Target, small ribosomal subunit protein uS11 from Mycoplasmatota: MAKKKKINVSSGIIHVSCSPNNTIVSASDPGGNVLCWASSGTMGFKGSRKKTPYSAGIAADKVAKTVKEMGMATVKLFVKGTGRGKDTAIRSFANAGLSITEINEKTPIPHNGCKPPKRPR

Starting minibinder: SMIEELRAAIRYNKRMLKSKEDAVAEDRRELAASTSGYERASLIEDIETLLEIMAKVRRQIRELQEDLAEEIIEEAHHH

A model of the two together, with the target as the first chain:
């Protein structure tokens, strides 16, 4: 700590990767150091339960609580993926009392070219 | 002490790395069992995301280990 300048943890960056199969949430400081992470799987959800908005919210809430304990107050959110839990994950950060200064959404580049989306109900 | 703080930080980062390694292993098992092209593509994307995070955590561990080595040398010069 005293030998190395501490990076400010009062603001940070949160990445949410919400694929159809899983939600992976990580929090970093502004210097890019990973502070914590969680996923639907690490919260104990398995199989189809990993794909739900509820499980995404639980993973996001775990990360939000952890970074608040570290003193984080403001965050930039970077969200990607086509999974169902993006809005729930974003809401969890707001409900935990983190001030969201920016939300960036990225669409993944398809590896096999472009295809029309198909959405069974 | 600074040495103990650095050791604790290294242990924390190693636990994070292990957790991600376990998540990758689980996704690879699911990938091996999957026959759906859509599900397989999703699992591969998840694995790539985890590997990117793991690379950052490995760099963090290396930097902490360098700091620890410096602190140990400094303490030896004081004694």
């Amino acid at each position: 700590m005293a030998k190395k300048k501490k990076i400010n943890v009062s603001s940070g960056i949160i990445h949410v990767s919400c694929s159809p199969n899983n939600t992976i949430v990580s929090a970093s400081d502004p210097g890019g150091n990973v502070l914590c992470w969680a996923s639907s799987g690490t919260m104990g959800f398995k199989g189809s339960r990993k794909k739900t908005p509820y499980s995404a919210g639980i993973a996001a809430d775990k990360v939000a609580k952890t970074v608040k304990e570290m003193g984080m107050a403001t965050v930039k959110l970077f969200v990607k993926g086509t999974g169902r839990g993006k809005d729930t994950a974003i809401r969890s950060f707001a409900n935990a009392g983190l001030s969201i200064t920016e939300i960036n959404e990225k669409t993944p580049i398809p590896h096999n070219g472009c295809k029309p989306p198909k959405r069974p109900r | 002490s600074m040495i103990e703080e650095l050791r604790a930080a290294i242990r924390y980062n190693k636990r994070m790395l292990k957790s991600k390694e376990d998540a990758v292993a689980e996704d690879r098992r699911e990938l091996a069992a999957s026959t759906s092209g859509y599900e397989r593509a999703s699992l591969i994307e998840d694995i790539e995301t985890l590997l990117e995070i793991m690379a950052k955590v490995r760099r963090q561990i290396r930097e902490l280990q360098e700091d620890l080595a410096e602190e140990i040398i400094e303490e030896a010069h004081h004694h």

The site on the target includes strand residues S17, S19, N22, I24, S26, L35, C36, W37 and K80, loop residues P20, N21, G32, N33, V34 and G81, and helix residues K50, K51 and M70. Every structure and effect described here is a computed prediction, with no binding measurement behind it.

Each variant makes one substitution in the binder and is compared with the baseline, the best design so far. The first baseline is the starting design, which cannot be placed on the target with confidence.

## Variant 1: E30Q

E30Q, in the binder's first helix, is predicted to weaken binding. Neither design has a reliable pose, so contacts offer no explanation. Glutamine keeps glutamate's shape but drops its negative charge, which may matter against a lysine-rich target.

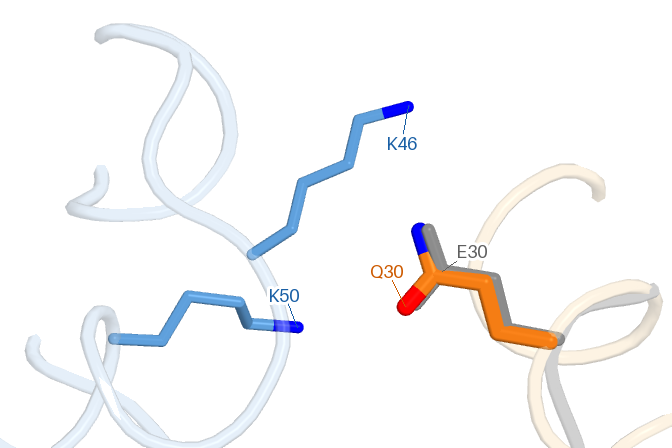
E30Q near target K46 and K50, with the old binder laid onto the new pose (old side chain gray, new one orange, target residues blue). Dashes in these pictures mark polar contacts in a single prediction; only those that persist from model to model count as bonds in the text.

## Variant 2: V57T

V57T, in the second helix, is predicted to be neutral. Threonine replaces one of valine's methyl groups with a hydroxyl. The binder's placement stays uncertain, so little can be learned about this position, and valine remains.

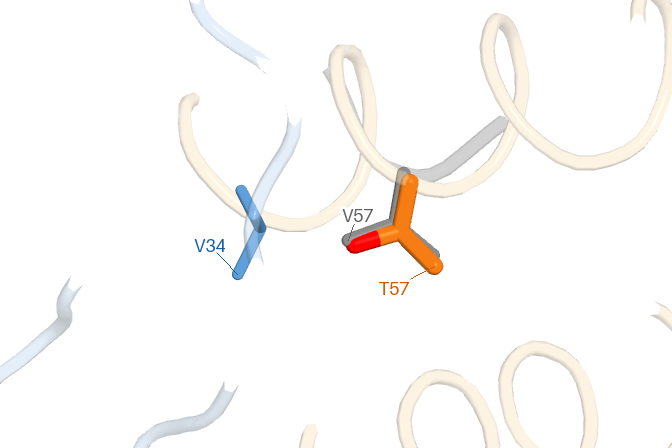
V57T beside target V34.

## Variant 3: I53L

With I53L in the second helix, predicted affinity increases. The binder now has a defined pose, in which L53 rests against target S26. Leucine branches farther from the backbone than isoleucine and favors helices more, which may help it fit against the strand. I53L enters the baseline.

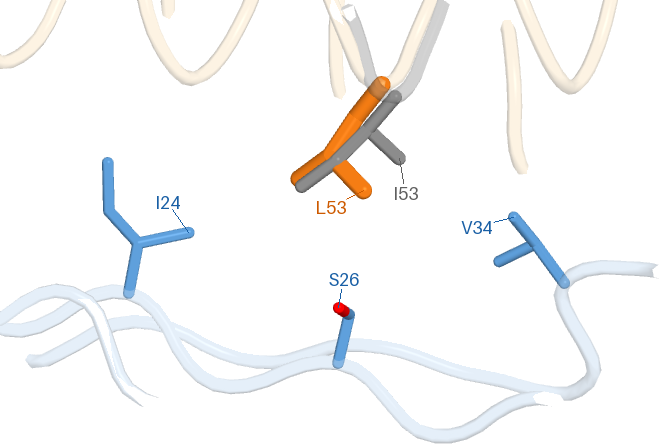
I53L with target I24, S26 and V34.

## Variant 4: L53D

L53D, at the same position, is predicted to be strongly deleterious. Leucine's packing against target S26 gives way to an uncertain pose. Aspartate is short, charged and costly to strip of water, so it probably suits this largely nonpolar patch poorly. Leucine stays.

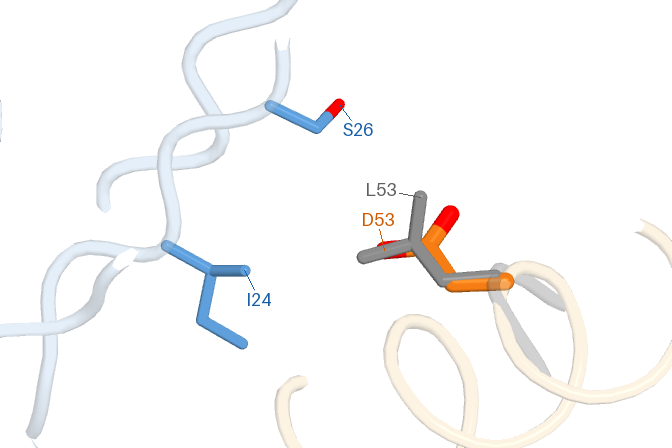
L53D laid onto the earlier design's pose, with target I24 and S26.

## Variant 5: Q60S

Q60S, farther along the second helix, comes out behind in the prediction. The glutamine lies against target N33 and V34 and hydrogen-bonds to the V34 backbone. With serine there is no dependable pose, plausibly because so short a side chain cannot reach this loop.

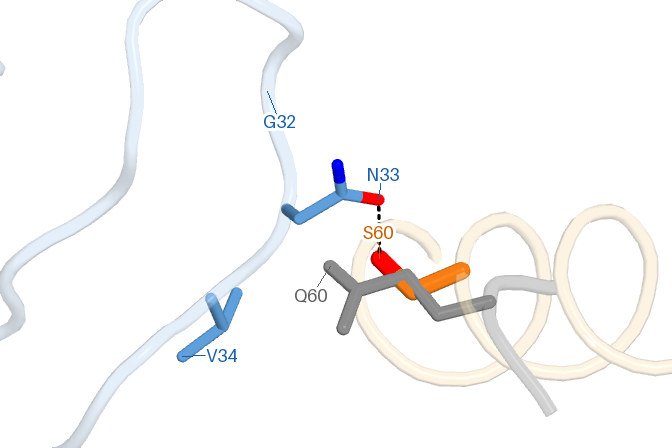
Q60S with target G32, N33 and V34.

## Variant 6: E39W

For E39W, early in the second helix, the predicted effect is strongly negative. The glutamate only grazes target N21 and K51, yet the tryptophan variant cannot be placed reliably. A bulky ring may crowd this polar spot, and it gives up any attraction to the lysine.

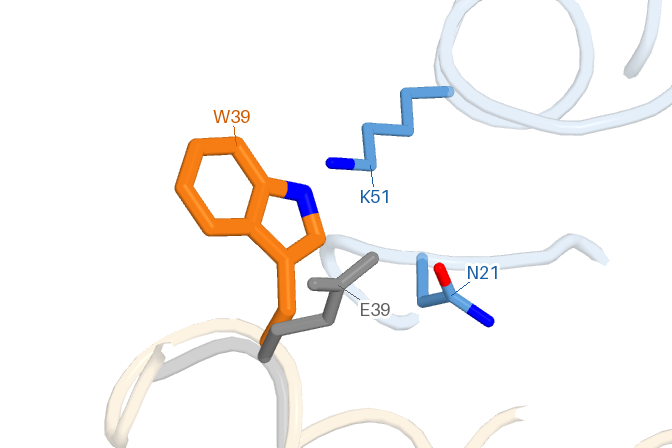
E39W laid onto the earlier design's pose, with target N21 and K51.

## Variant 7: A8G

A8G, in the first helix, leaves predicted affinity about the same. Neither residue makes a consistent contact with the target. Glycine tends to destabilize helices, but no cost shows here, and the baseline keeps alanine.

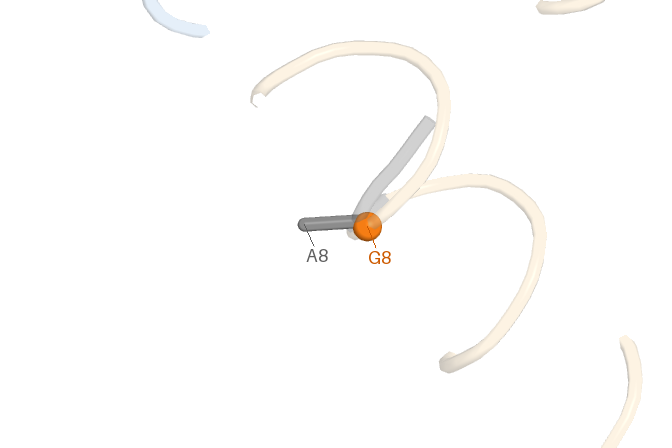
A8G, with no target residue close enough to be drawn.

## Variant 8: M16I

Predicted affinity decreases sharply with M16I in the first helix. The methionine lies across target V34, L35, C36 and W37, whereas isoleucine leaves the pose unresolved. Both are hydrophobic, so shape is the likely issue: a long, flexible chain can follow a surface that a shorter, β-branched one cannot.

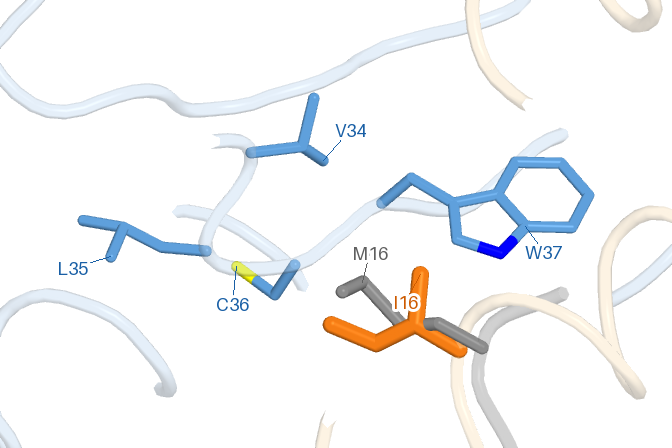
M16I with target V34, L35, C36 and W37.

## Variant 9: D46H

D46H, in the middle of the second helix, is predicted to weaken binding greatly. The aspartate hydrogen-bonds to target S19 and N21 and sits against I24. With histidine, confidence in the pose is lost. Its larger ring probably cannot reproduce the compact carboxylate's hydrogen-bond geometry.

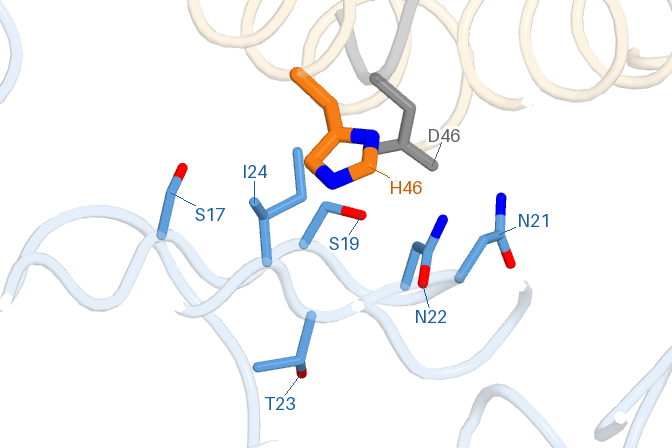
D46H with target S17, S19, N21, N22, T23 and I24.

## Variant 10: E45A

The predicted effect of E45A, also in the second helix, is negative. The glutamate brushes target S19 and P20, while alanine makes no lasting contact. Binder Y38 also loses its packing against P20, suggesting that E45 helps seat this end of the helix.

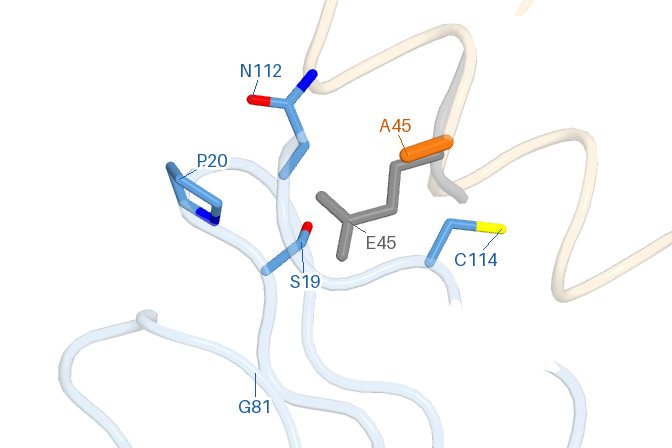
E45A with target S19, P20, G81, N112 and C114.

## Variant 11: L43H

L43H, in the second helix, comes out ahead in the prediction. Leucine and histidine both lean on target N21, so the contacts alone do not account for the gain. A polar ring may be a better neighbor for the asparagine's amide. L43H joins I53L in the baseline.

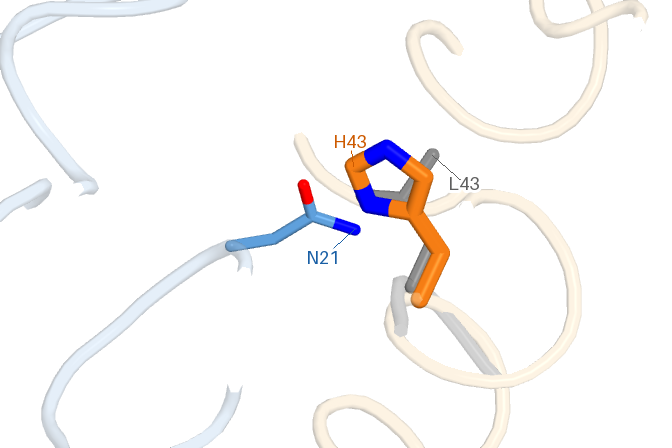
L43H beside target N21.

## Variant 12: N13L

N13L, in the first helix, is predicted to be deleterious. Both side chains make only glancing contact with target V34, so the added hydrophobicity brings no closer packing. The contacts leave the loss unexplained, and asparagine stays.

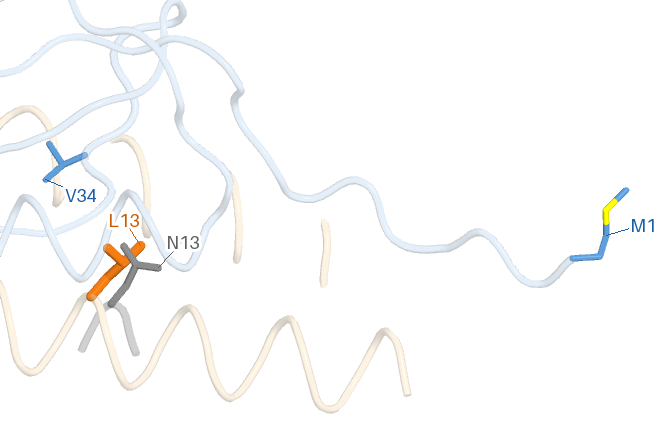
N13L with target M1 and V34.

## Variant 13: K20M

K20M, in the first helix, is predicted to strengthen binding greatly. Both residues pack against target W37. Methionine plausibly offers the indole ring a better nonpolar partner, while removing a positive charge that faces a basic protein. The baseline now carries K20M/L43H/I53L.

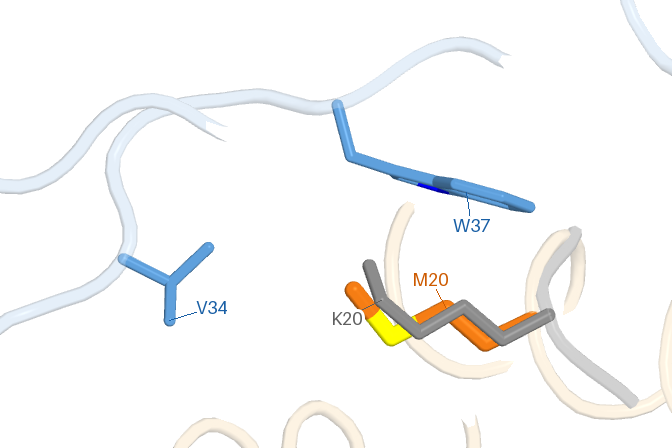
K20M with target V34 and W37.

## Variant 14: M2E

M2E, at the start of the first helix, has essentially no predicted effect. The methionine has no persistent target contact, and the glutamate just reaches target K3. Opposite charges this loosely paired seem to add little, so M2 remains.

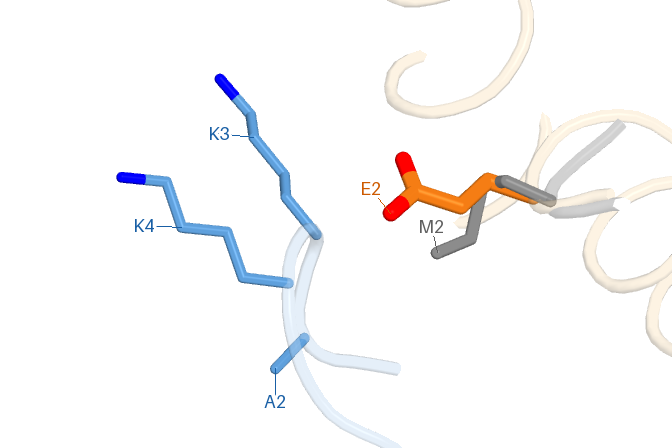
M2E with target A2, K3 and K4.

## Variant 15: D67F

With D67F, late in the second helix, predicted affinity hardly moves. The aspartate has no regular partner on the target, while phenylalanine packs against target M1. A chain terminus is often mobile, which may be why this contact earns nothing. The substitution is not kept.

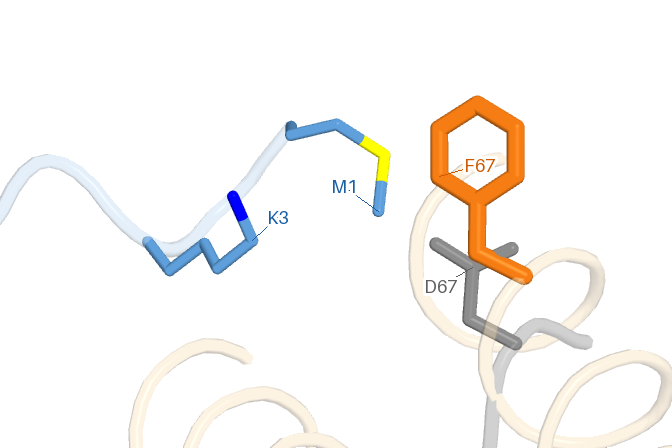
D67F with target M1 and K3.

## Variant 16: Q60Y

Q60Y, in the second helix, is predicted to be neutral. Tyrosine keeps the packing on target N33 but loses glutamine's contact with V34, including the backbone hydrogen bond. Taken with Q60S, this suggests that reaching the loop matters more than that particular bond. Glutamine stays.

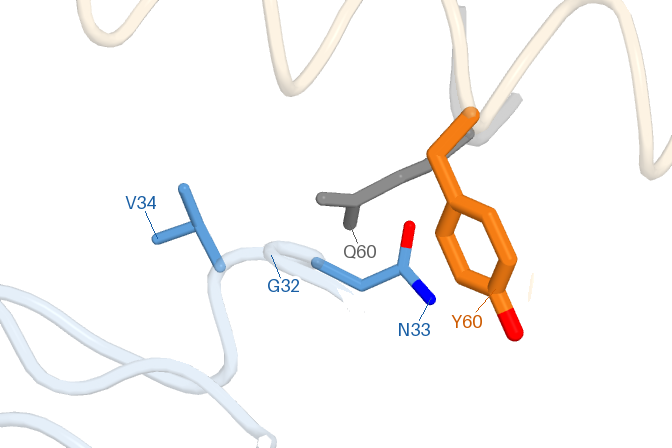
Q60Y with target G32, N33 and V34.

## Variant 17: D67K

D67K, in the second helix, comes out level with the baseline in the prediction. Neither side chain engages the target steadily, which fits the indifference to a reversed charge. The baseline is unchanged.

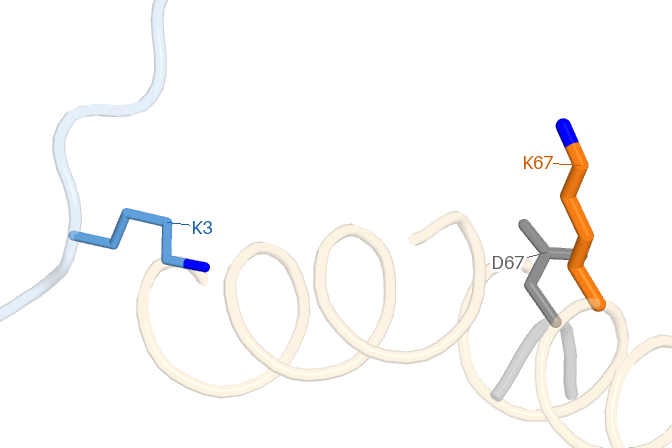
D67K near target K3.

## The resulting design

The best design overall is K20M/L43H/I53L. It comes out far ahead of the starting design in the prediction, and its interface is modelled with confidence.

Final sequence: SMIEELRAAIRYNKRMLKSMEDAVAEDRRELAASTSGYERASHIEDIETLLELMAKVRRQIRELQEDLAEEIIEEAHHH

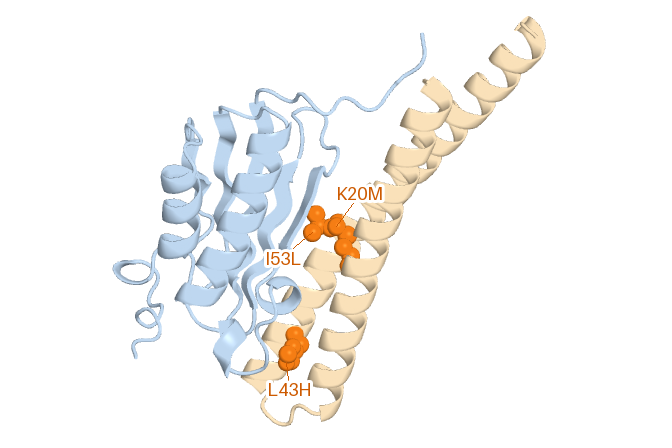
The whole final complex, with the target pale blue, the binder pale orange and the side chains that differ from the start as orange spheres.

## What this target wants

The predictions favor nonpolar cover for the target's V34 to W37 stretch. Binder M16 spans it, while M20, A23 and L50 pack around W37. Methionine is preferred to isoleucine at 16 and to lysine at 20. Hydrogen bonds border this patch, from binder Y12 to the target L35 backbone and from binder S19 to target W37.

Along the second helix, binder T49 and L50 meet target I24, L53 meets S26, and K56, V57 and Q60 meet V34. Leucine is the favored residue of those tried at 53. Position 60 appears to need a side chain long enough to reach the N33 loop, such as glutamine or tyrosine.

Around target S19, P20 and N21, the predictions favor polar partners. In the final model, binder E39, S42 and H43 hydrogen-bond to N21, and S42 and D46 to target S19, with Y38 and E45 packing alongside. Acidic residues also suit the nearby lysines: binder E30 forms a salt bridge with target K50, and E39 with K51, which may explain the predicted cost of replacing them.

The predictions argue against aspartate at binder position 53, β-branching at 16, bulky rings at 39 or 46, short side chains at 45 or 60, and leucine at 13. The substitutions tried at 2, 8 and 67 make little predicted difference, even when they add a contact with the target's N-terminus.